# Nanobody substitutions against a Coccomyxa methyltransferase

The target is phosphatidyl-N-methylethanolamine N-methyltransferase from Coccomyxa, possibly just one domain of it. The site centres on its loop from D148 to L154 and the flanking helical residues W147, T155, T156 and L159, with M1, A3, Q66 and L68 nearby.

Target sequence: MAAVDATTVASLTAPHLMYALIWFLPGLWKRAFSKPVKAFKVAATIGKALQFSAVMGWYVVKSREQGLKLDLLKVTWLQWGLFFGLVFLGQVLNIAVYQTLSTNGVYYGAKLGKKVAWKHGFPFNAVSHPQYLGAVLTIWGLTSLLWDVSPPGLTTLALYWSLLYAITAFWEQFL

Starting binder, a 112-residue nanobody: EVQLVESGGGLVQAGGSLRLSCVASGIDISLRNFAWYRQPPGNERDWVATIKPLATQYADSVKGRFTVSRDNAKNTLYLQMNSLEPEDTATYYCWDETFAIWGQGTLVTVSS

Numbering runs sequentially along each chain, not by an antibody scheme. Every structure here is computed, and each outcome comes from a predicted interface score, not an experiment.

## T to I at position 98

What happens when the binder's T98, in CDR3, becomes I? Computed binding goes up. Threonine only grazes the target's T156 and L159, while isoleucine packs against L159, probably because a branched hydrocarbon suits leucine better than a hydroxyl does. This becomes the running best.

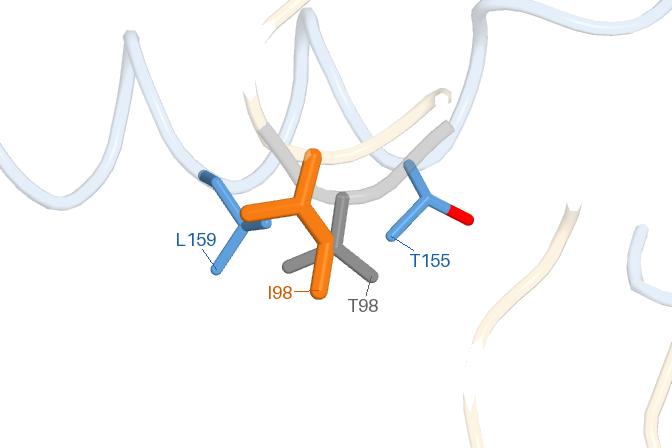
T to I at position 98 beside target T155 and L159, with the old side chain gray, the new one orange and target residues blue. Dashes in these pictures mark polar contacts in a single prediction; the text follows the consensus of the predictions, so the two can differ.

## Q to Y at position 57

How does Y fare in place of the binder's Q57, in CDR2? It is far inferior by the score. Glutamine hydrogen-bonds to the target's S150 backbone, but the tyrosine variant cannot be placed reliably. The ring may be too bulky here. Q57 stays.

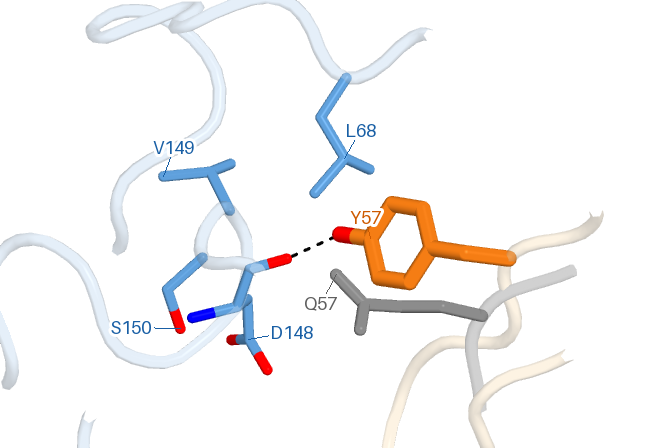
Q to Y at position 57, with target L68, D148, V149 and S150.

## L to F at position 31, K to R at position 52

What follows when the binder takes F31 in CDR1 and R52 in CDR2? The result is a predicted gain. Neither residue at 31 touches the target consistently. Lysine at this stage hydrogen-bonds to the target's W147 backbone; arginine also reaches the S150 backbone and packs on W147. Its broad guanidinium group can bridge backbone oxygens, a plausible explanation, though this step cannot separate the substitutions. Both enter the running best.

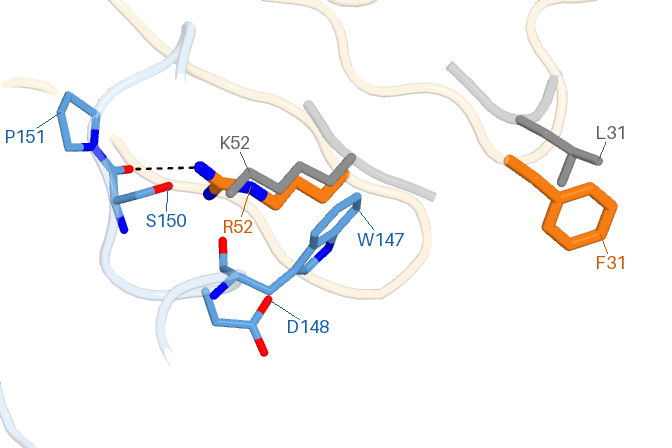
K to R at position 52 and L to F at position 31, with target W147, D148, S150 and P151.

## P to I at position 53

What does replacing the binder's P53 with I do? Computed binding goes down sharply. The variant has no dependable pose, yet proline makes no lasting target contact, so contacts do not explain this. Its rigid ring may shape CDR2 and position the neighbouring R52. Proline is kept.

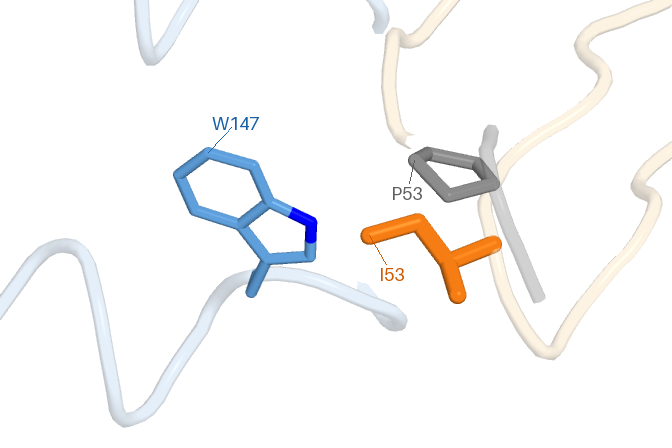
P to I at position 53, with target W147.

## R to K at position 52, A to G at position 100

How does the binder fare with K back at 52 and G at 100, in CDR3? It is expected to be a much weaker binder. Previously R52 holds the target's W147 and S150, and A100 brushes T156; now the complex is uncertain. Lysine offers fewer hydrogen-bond donors and glycine may loosen CDR3, but their shares are unknown. Neither is retained.

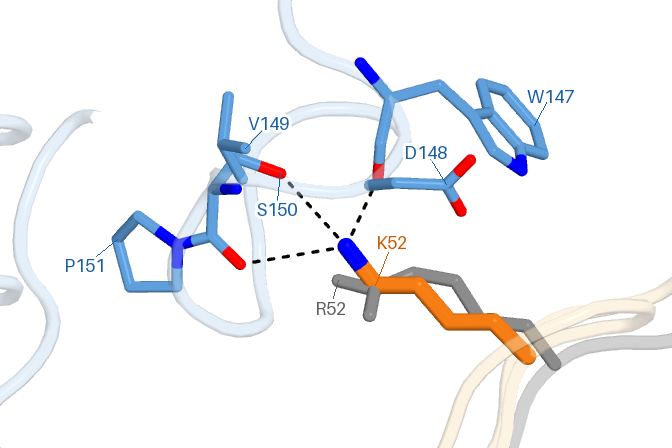
R to K at position 52, with target W147, D148, V149, S150 and P151.

## A to S at position 55

What comes of changing the binder's A55, in CDR2, to S? The variant is superior by the score. Alanine scarcely meets the target's D148, whereas serine hydrogen-bonds to it. A hydroxyl gives this acidic residue a partner with little added bulk, which likely explains the gain. S55 joins the running best.

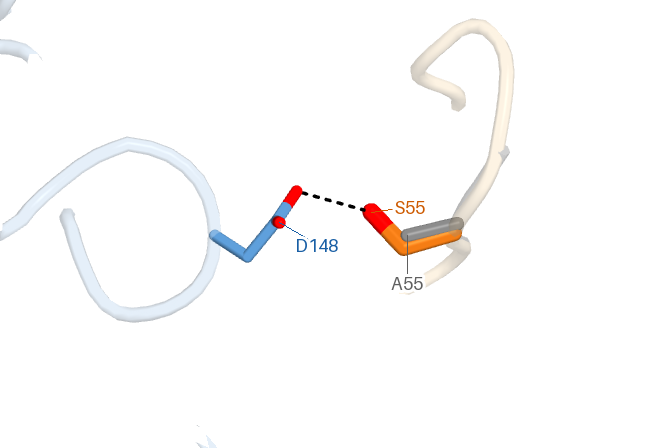
A to S at position 55, with target D148.

## I to Y at position 98

How does Y compare with the binder's I98? It brings a large predicted loss. Both residues pack against the target's L159, so the contacts alone give no explanation. A long, flat ring may fit beside this helix less comfortably than a compact aliphatic group. I98 remains.

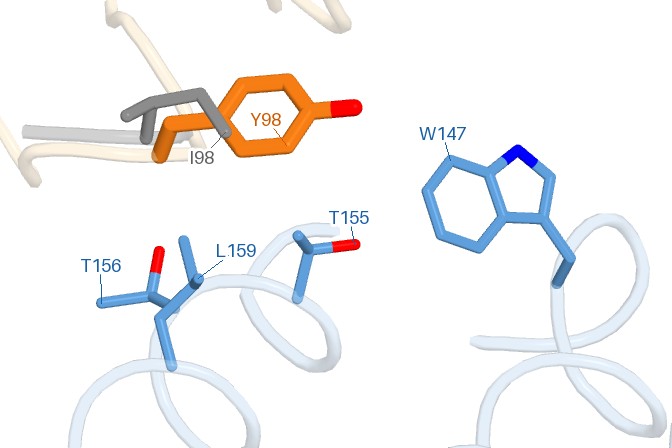
I to Y at position 98, with target W147, T155, T156 and L159.

## Q to L at position 57

What if the binder's Q57 becomes L? Computed binding goes down steeply. In the running best, glutamine lightly touches the target's L68, D148, V149 and S150. Leucine packs on L68, while the binder's R52 gains a hydrogen bond to S150 and stops packing on D148. A nonpolar residue may suit the polar loop edge poorly, despite its new packing. The substitution is dropped.

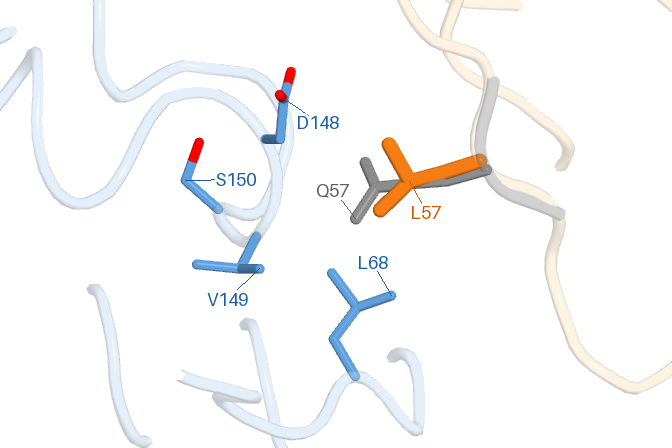
Q to L at position 57, with target L68, D148, V149 and S150.

## N to L at position 33, Q to R at position 57

What do L33 in CDR1 and R57 do together in the binder? The pair is inferior by the score. Position 33 trades faint contact with the target's W147 and T155 for faint contact with P152. R57 hydrogen-bonds to the D148 backbone, but the binder's R52 loses its packing on D148. The two arginines may compete there, although L33 could also be responsible. The running best stands.

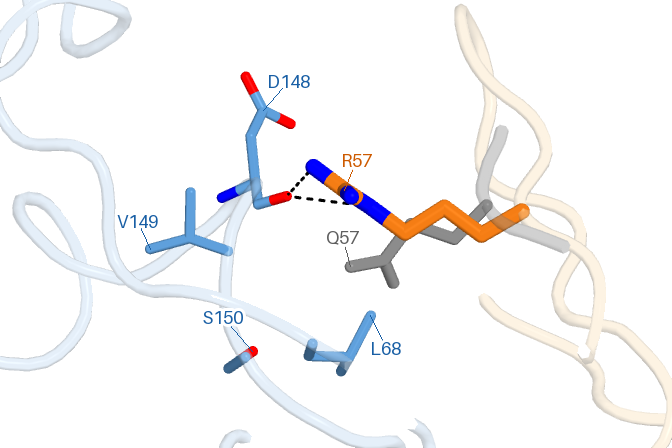
Q to R at position 57, with target L68, D148, V149 and S150.

## I to T at position 98, A to V at position 100

What results from giving the binder T98 and V100? There is a large predicted loss. V100 packs on the target's T156 and the binder's Q57 on L68, but T98 only skims L159. The binder's A35 and W95 also lose their packing on P152 and G153, respectively. Undoing the first step probably contributes, and valine may shift CDR3. Both are discarded.

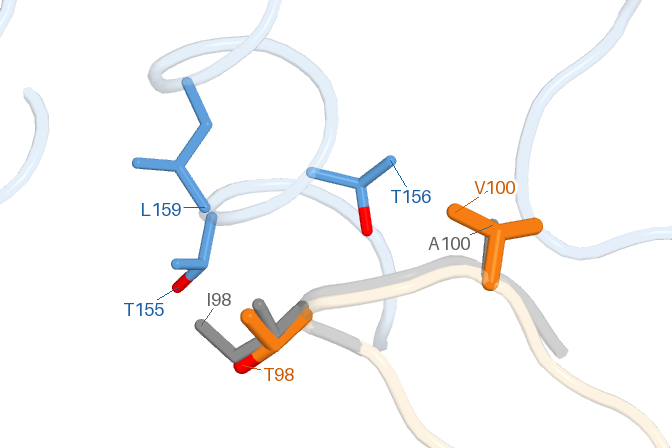
I to T at position 98 and A to V at position 100, with target T155, T156 and L159.

## N to D at position 33

What happens when the binder's N33 becomes D? Computed binding is essentially unchanged. Asparagine hardly reaches the target's W147 and T155, while aspartate packs on W147 and hydrogen-bonds to it. The binder's R52 and E97 add hydrogen bonds to the D148 and T156 backbones, respectively. The cost of taking a charge out of water may offset these additions. N33 stays.

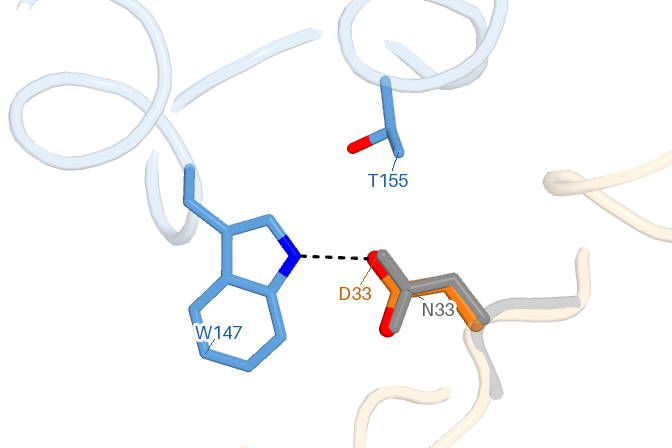
N to D at position 33, with target W147 and T155.

## R to Q at position 52

How does the binder do with Q in place of R52? It is expected to be a far weaker binder. Arginine bonds to the target's W147 and S150 backbones and packs on W147 and D148; glutamine keeps only the W147 hydrogen bond. Losing the bridge and the positive charge near D148 probably matters. Arginine is retained.

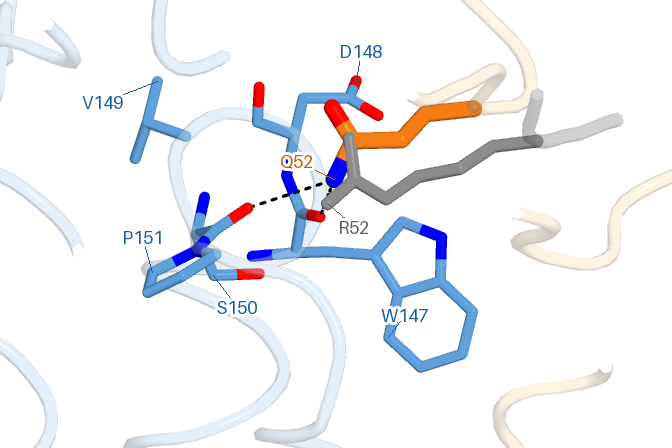
R to Q at position 52, with target W147, D148, V149, S150 and P151.

## E to S at position 97

What is the effect of S replacing the binder's E97, in CDR3? The variant is greatly inferior by the score. Glutamate hydrogen-bonds to the target's G153, L154 and T155 backbones and packs on G153 and T155, while its own backbone bonds to T156. With serine, no reliable pose emerges. A carboxylate suits the exposed NH groups where a helix begins, and serine is probably too short to substitute. E97 stays.

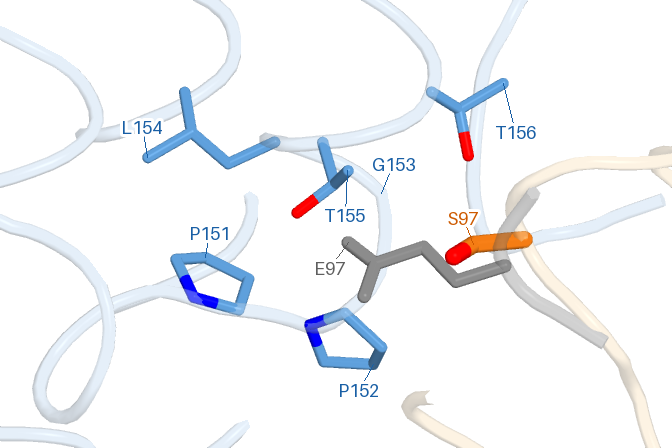
E to S at position 97, laid onto the earlier design's pose, with target P151 through T156.

## I to H at position 98

What about H in place of the binder's I98? Computed binding goes down markedly. Isoleucine rests against the target's L159, whereas the histidine variant's placement is uncertain. Like threonine and tyrosine, histidine brings a polar group to a spot that seems to prefer plain hydrocarbon. It is not adopted.

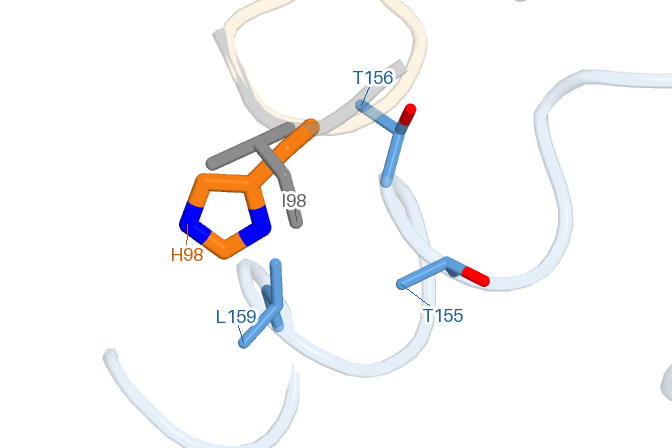
I to H at position 98, laid onto the earlier design's pose, with target T155, T156 and L159.

## R to T at position 52

How does T serve in place of the binder's R52? The outcome is a predicted loss. Arginine's bridge between the target's W147 and S150 disappears. Threonine hydrogen-bonds to D148, but the binder's S55 loses its own bond there, so D148 merely changes partners. The contacts leave unclear why threonine costs less than glutamine. R52 remains.

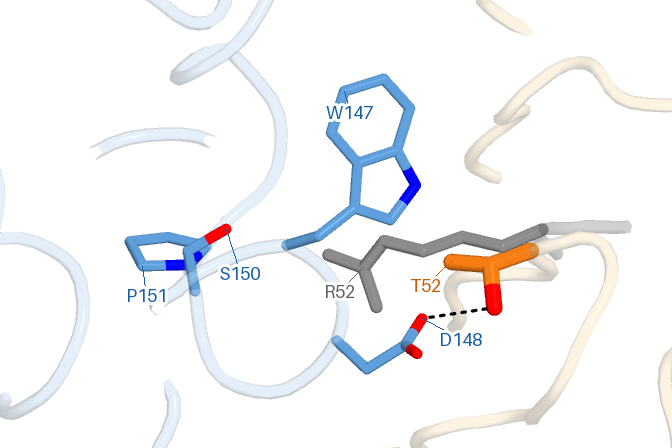
R to T at position 52, with target W147, D148, S150 and P151.

## W to I at position 95, E to H at position 97

What happens when the binder's CDR3 takes I95 and H97? A large predicted loss follows. Beforehand W95 covers the target's A3, P152 and G153, and E97 bonds along G153 to T156; afterwards the binder has no trustworthy placement. Isoleucine offers less surface and histidine lacks the carboxylate, so either or both could be responsible. Neither is carried forward.

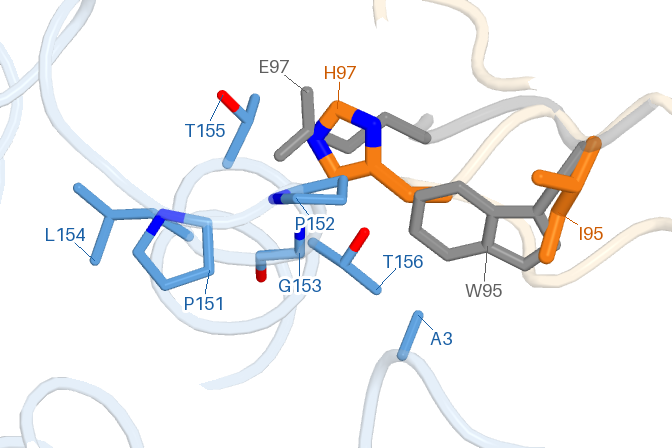
W to I at position 95 and E to H at position 97, laid onto the earlier design's pose, with target A3 and P151 through T156.

## The resulting design

The best design overall carries L to F at position 31, K to R at position 52, A to S at position 55 and T to I at position 98. It is far superior to the start by the score, though its predicted interface is only moderately certain.

Final sequence: EVQLVESGGGLVQAGGSLRLSCVASGIDISFRNFAWYRQPPGNERDWVATIRPLSTQYADSVKGRFTVSRDNAKNTLYLQMNSLEPEDTATYYCWDEIFAIWGQGTLVTVSS

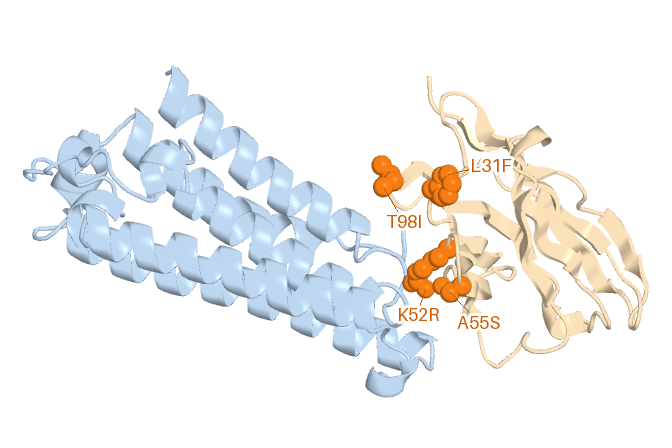
The whole final complex, with the target pale blue, the binder pale orange and side chains that differ from the start as orange spheres.

## What does this target want from a binder?

The predictions favor polar partners along the target's loop. These are the binder's R52, bridging the W147 and S150 backbones, a small hydroxyl at 55 for D148, and a carboxylate at 97 for the G153 to T155 backbone. They also favor a compact, nonpolar residue at 98 against the target's L159. The binder's A35, Y37, W47 and W95 surround the target's P152, with W47 also covering Q66 and L68, although none of these four is tested alone.

The predictions argue against shortening the binder's R52 or E97, replacing P53, putting Y or L at 57, or placing polar or aromatic residues at 98. Extra contacts are not enough in themselves: several substitutions add one without raising computed binding, often while an existing contact gives way.